# Fitting a minibinder to pyridoxamine 5'-phosphate oxidase

How can a small protein fit a surface that is both charged and oily? This site on pyridoxamine 5'-phosphate oxidase from Nitrososphaeria sets arginines and lysines beside aromatic rings and leucines. Covering nonpolar groups is generally favorable, but stripping water from charged ones carries a cost.

Target sequence: MNVENFPFENASYINLETYRKNKQGVRTPVWFVSKNDNIYVVTRENTGKVKRIRNNNEVKIAKCDFRGKVKGPWITARAHIIEQESKEILELRNKKYGFKAKLANLFTLTKGNYVVIAIQI

The starting binder has 69 residues and three helices: ESEEEEFEDLRDRFFDLADEYARRARRRGNGSIASAFQILALVVEGQELDPDDPDELRELISAAKRLAQ

All structures and outcomes described here are computed predictions, and none is an experimental measurement.

## Trial 1: F15->L

Is predicted binding lower or higher after F15->L in the binder's first helix?

Prediction: Neither; it is essentially the same. Leucine rests against target F66 and R67 as phenylalanine does, suggesting that the ring is dispensable. Elsewhere, binder I39 meets target L103, while binder E4 and E45 lose some polar contacts. The starting design remains the current lead.

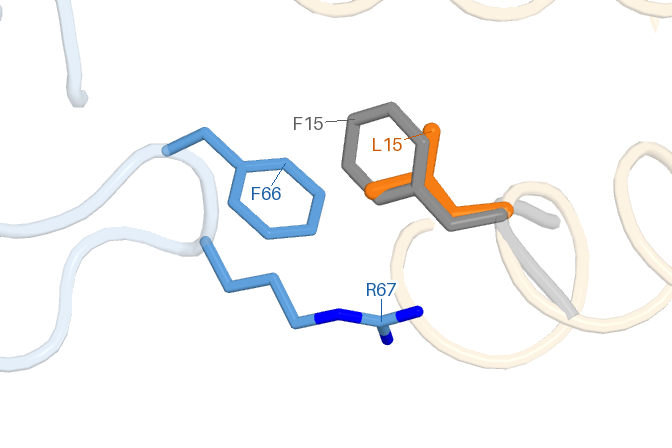
F15->L beside target F66 and R67, with the old side chain gray, the new one orange and target residues blue. Each close-up shows one of several predicted models, with close polar atoms joined by dashes; the description keeps to bonds found in a majority of the models.

## Trial 2: D50->S

Is modelled binding impaired by D50->S, in the loop between the binder's second and third helices?

Prediction: Yes, severely. Aspartate lies against target G48, hydrogen-bonds to the backbone of target K49 and forms salt bridges with K49 and R52. The serine variant cannot be placed reliably on the target, perhaps because a neutral hydroxyl cannot replace those charge pairs. It is dropped.

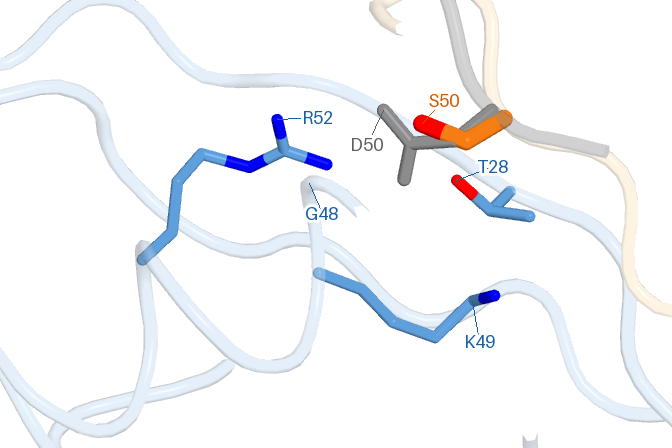
D50->S with target T28, G48, K49 and R52.

## Trial 3: D12->E + E48->Y + L49->E + E56->V

What would you expect from these substitutions across the binder's first helix, loop and third helix?

Prediction: Expect much weaker binding, probably. In the current lead, D12 pairs with target R67, E48 and E56 both pair with target R44, and L49 only grazes target K49. The variant has no dependable placement and is discarded. Removing both acidic partners of R44 is a plausible cause, though no substitution is isolated.

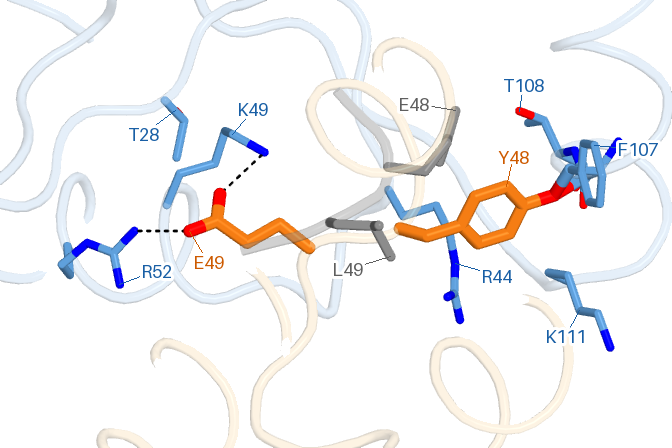
E48->Y + L49->E among target residues including R44, K49 and R52.

## Trial 4: E45->N + Q47->I + E48->L + D50->S

Does computed binding rise or fall with these changes to the second helix and loop?

Prediction: It falls steeply. Binder E45 normally hydrogen-bonds to target Y13 and W31 and pairs with target K100, whereas binder Q47 has no steady partner. The variant loses three acids and yields no trustworthy complex. Since D50->S is damaging alone, we cannot tell what the others contribute. The current lead stays.

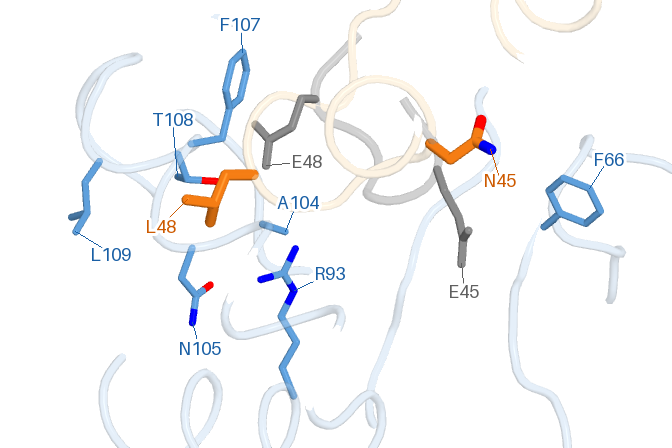
E48->L + E45->N overlaid on the earlier pose, near target F66, R93 and F107.

## Trial 5: Q47->L

Does Q47->L, at the end of the second helix, impair predicted binding?

Prediction: No, it is preserved. Glutamine has no lasting contact, while the leucine hydrogen-bonds through its backbone to target R44, and binder E48 gains a hydrogen bond to target T43. These additions bring no clear benefit, so glutamine stays.

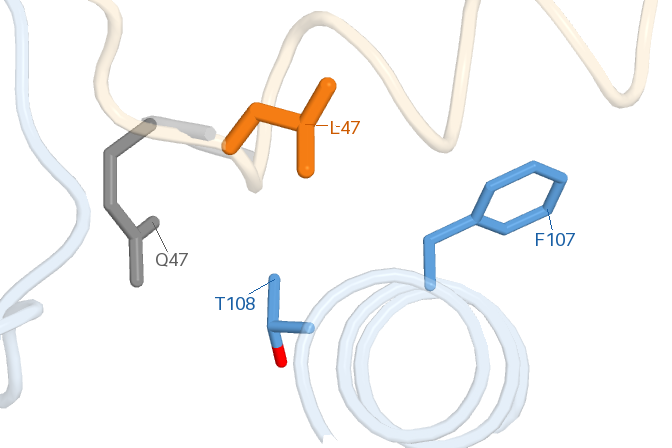
Q47->L near target F107 and T108, with the old binder overlaid on the new pose.

## Trial 6: D50->N

What should happen if the binder's loop receives D50->N?

Prediction: Much weaker binding is likely. Asparagine has nearly the shape of aspartate and can still hydrogen-bond, yet no convincing complex emerges. Together with the serine result, this suggests that the negative charge facing target K49 and R52 is what matters. The current lead keeps D50.

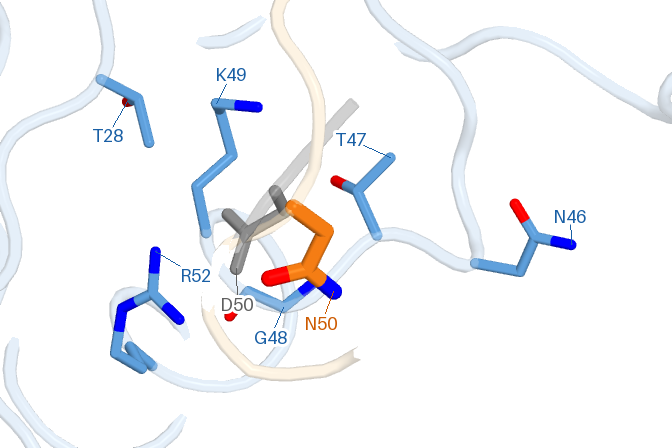
D50->N overlaid on the earlier pose, near target G48, K49 and R52.

## Trial 7: E4->D + D16->F + D50->E + E56->L

Is modelled binding lower or higher once these four binder acids are replaced?

Prediction: Far lower. In the current lead, E4, D16 and E56 form salt bridges with target R20, R67 and R44, respectively. The variant finds no reliable position and is dropped. Glutamate keeps the charge at binder position 50 and might be too long there, but the other substitutions could equally be responsible.

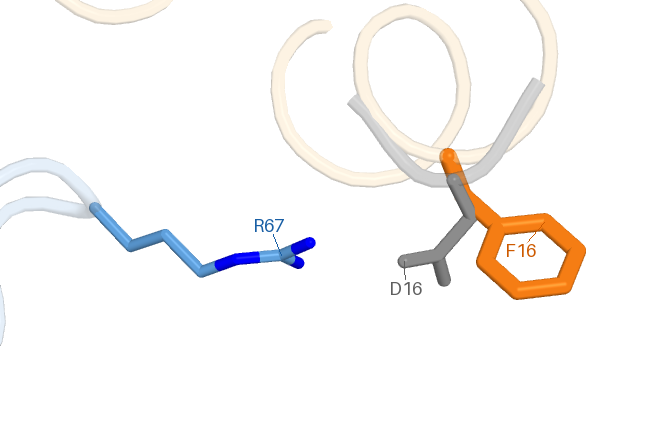
D16->F overlaid on the earlier pose, beside target R67.

## Trial 8: D52->Y

Is computed binding impaired by D52->Y in the binder's loop?

Prediction: Yes, greatly. Aspartate bridges target R20 and R52, and with tyrosine the binder's placement becomes uncertain. A neutral ring cannot form those salt bridges and needs more room, so charge, size or both may explain the loss. The aspartate is retained.

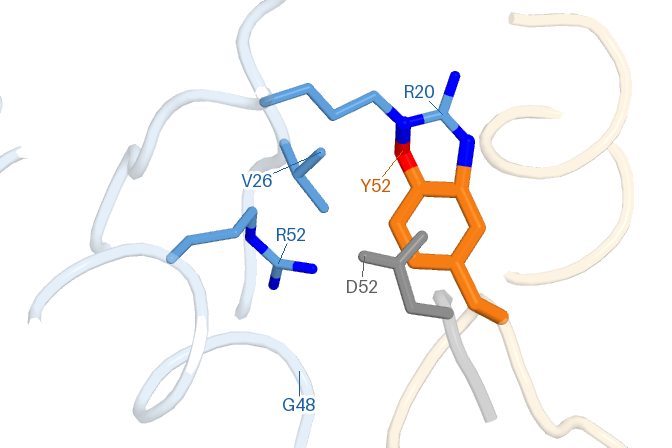
D52->Y with target R20, V26, G48 and R52.

## Trial 9: D16->A

What would you expect if D16->A were applied to the first helix?

Prediction: Expect roughly unchanged binding. The salt bridge to target R67 gives way to a glancing contact, and binder I39 picks up target L103. Binder D12 also pairs with R67, which may make this bridge expendable. The starting design is still the current lead.

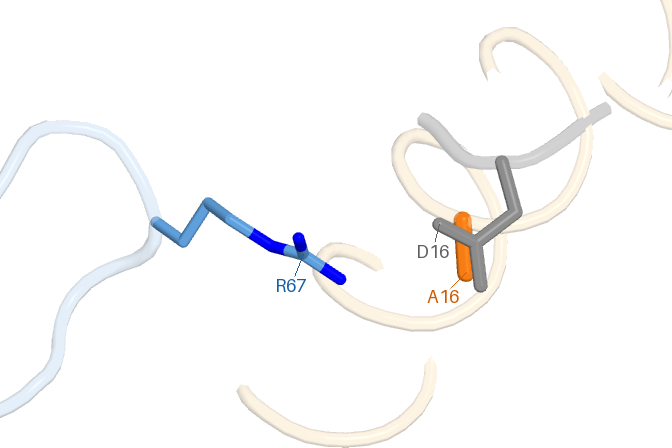
D16->A beside target R67.

## Trial 10: G46->K

Is predicted binding lower or higher after G46->K in the second helix?

Prediction: Much higher. Glycine scarcely reaches target W31 and R93. Lysine lies against target W31 and A104 and hydrogen-bonds to target N105, while binder P51 loses contact with target T28.

Lysine combines a long hydrocarbon stem with a polar tip. Filling space and adding a hydrogen bond apparently outweigh bringing its positive charge close to target R93. This variant becomes the current lead.

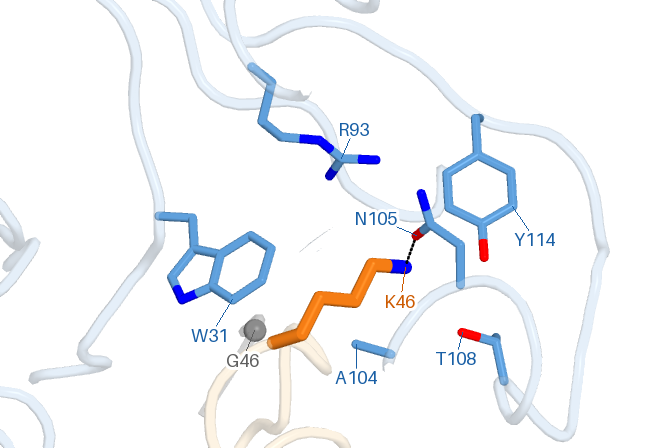
G46->K among target W31, R93, A104 and N105.

## Trial 11: L42->F + E48->F + L49->V + E56->Y

Do these substitutions in the loop and its flanking helices impair modelled binding?

Prediction: Yes, by a wide margin. In the current lead, L42 touches target K100 and L103, and E48 now pairs with target R93. The backbones of binder E48 and L49 hydrogen-bond to target K49, and binder E56 still pairs with target R44. The variant gives no credible complex and is set aside. Lost salt bridges or crowding by three new rings could be to blame.

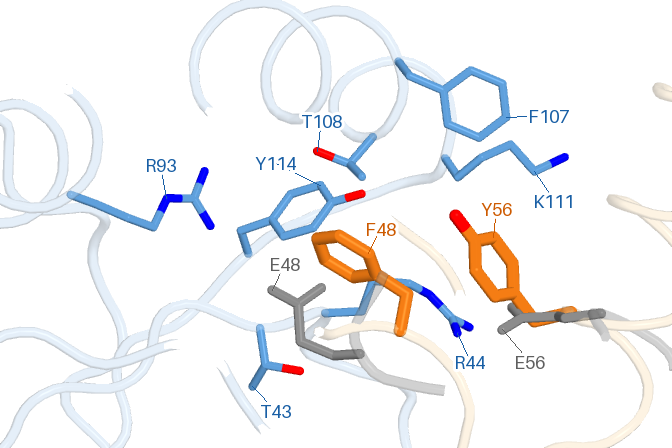
E48->F + E56->Y near target T43, R44, R93 and F107.

## Trial 12: E4->Q + E48->G + D53->E + L67->I

What would you expect from these changes to the first helix, loop and third helix?

Prediction: Expect much stronger binding, probably. Binder D53 has no steady partner, but the longer E53 forms a salt bridge with target R44 and hydrogen-bonds to target T47 and the backbone of target G48. Glycine at binder position 48 gives up the bridge to target R93 while keeping the backbone bond to target K49.

Binder Q4 leaves target R20, Q24 and V26 for R27, and binder E3 takes over the pairing with R20. Binder position 67 makes no steady contact either way. Binder I39 and V43 gain contacts with target L103 and A104, respectively, while binder E45 loses its bridge to target K100.

The reach of E53 is an appealing explanation, but the credit cannot be divided. All four substitutions join K46 in the current lead.

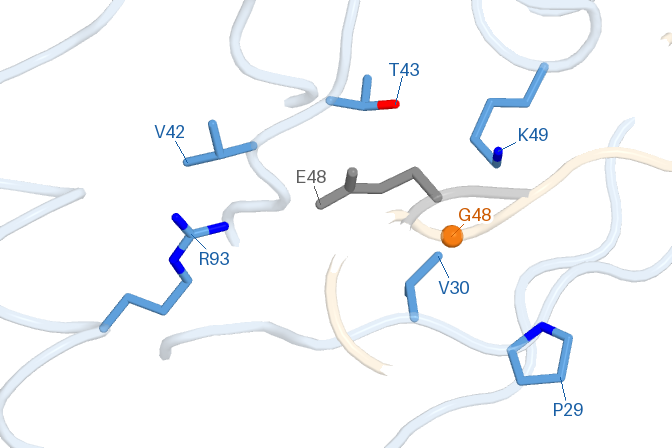
E48->G near target T43, K49 and R93.

## Trial 13: D12->N + Y21->W + K46->A + Q47->D

Is computed binding lower or higher with these substitutions in the first two helices?

Prediction: Lower. Binder N12 hydrogen-bonds to target R67 but lacks the salt bridge, and binder position 21 still has no steady partner. Binder A46 keeps touching target W31 but loses lysine's contacts with target R93, A104 and N105. Binder Q47, which by now meets target L109 and Y114, gives way to an aspartate bonded to target T43.

Shortening K46 is a reasonable suspect given trial 10, although other contacts shift too. The current lead stands.

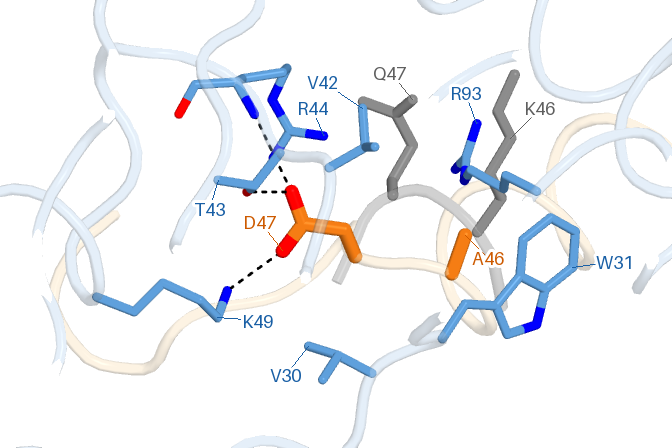
Q47->D + K46->A near target W31, T43 and R93.

## Trial 14: R11->L + F15->V + G48->D + E53->A

Is predicted binding impaired by this set in the first helix and loop?

Prediction: Yes, heavily. Binder R11 normally lies against target P29 and hydrogen-bonds to the backbone of target F66 and R67, the residues that binder F15 covers. Leucine's side chain cannot make those bonds, and alanine cannot reproduce the salt bridge of binder E53. Aspartate may also constrain the loop at binder G48. With no reliable structure, these remain possibilities, and the variant is dropped.

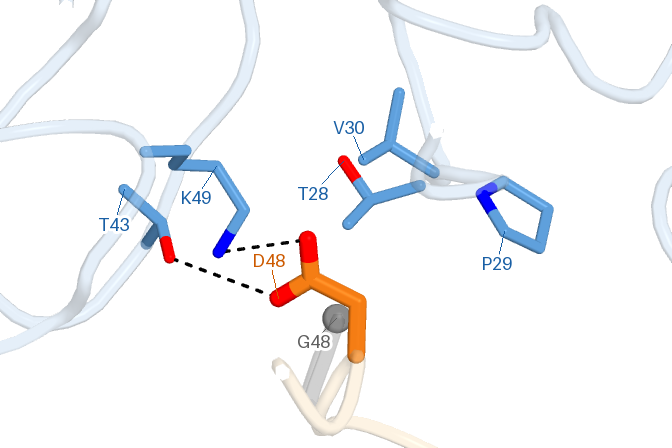
G48->D near target T28, P29, V30, T43 and K49.

## Trial 15: I39->T

What should follow from I39->T in the second helix?

Prediction: Expect about the same binding. Threonine touches target L103 and F107 just as isoleucine does, so a smaller branched side chain seems sufficient. Binder E3 loses its bridge to target R20 without evident cost. The current lead keeps isoleucine.

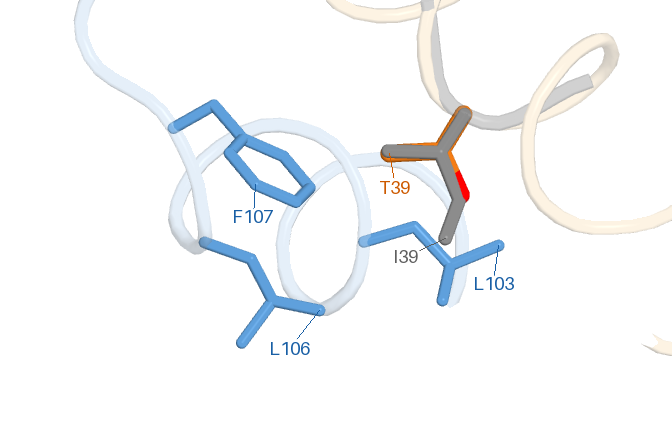
I39->T beside target L103, L106 and F107.

## Trial 16: D12->L + E45->D + Q47->R + G48->L

Does modelled binding rise or fall after these changes to the first two helices and loop?

Prediction: It falls sharply. In the current lead, D12 pairs with target R67, E45 hydrogen-bonds to target Y13 and W31, Q47 to target Y114, and G48 to target K49. The variant cannot be positioned with confidence and is discarded. A lost acid, shorter reach, extra positive charge or a crowded loop might each contribute.

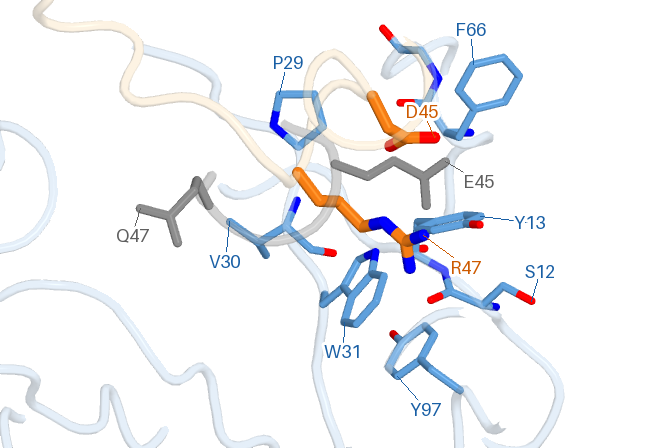
Q47->R + E45->D overlaid on the earlier pose, near target Y13, W31 and F66.

## The resulting design

The best design carries E4->Q + G46->K + E48->G + D53->E + L67->I, from trials 10 and 12. It is predicted to bind far better than the starting design, and its interface is modelled with confidence.

Final sequence: ESEQEEFEDLRDRFFDLADEYARRARRRGNGSIASAFQILALVVEKQGLDPDEPDELRELISAAKRIAQ

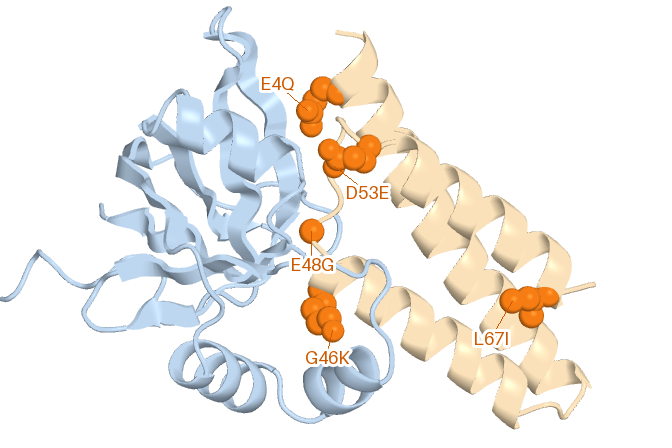
The whole final complex, with the target pale blue, the binder pale orange and side chains that differ from the start as orange spheres.

## What this target wants from a binder

The predictions favor an acidic binder loop facing target R20, K49 and R52. Single substitutions give the clearest support to aspartates at binder positions 50 and 52. Glutamate at 53 and glycine at 48 are favored only as members of a group.

At binder position 46, the predictions favor lysine, whose long side chain spans target W31, A104 and N105 despite a like charge nearby. Around it, binder I39, L42 and V43 cover a largely nonpolar patch, and binder E45 hydrogen-bonds to target Y13 and W31. Binder R11 and D12 engage target R67, and binder E56 pairs with target R44. Keeping these polar residues is prudent, though none is tested alone.

The modelled binder tolerates leucine at 15, alanine at 16, threonine at 39 and, in the starting design, leucine at 47. The predictions argue against neutral residues at 50, tyrosine at 52, and trading several interface acids for bulky or oily side chains at once.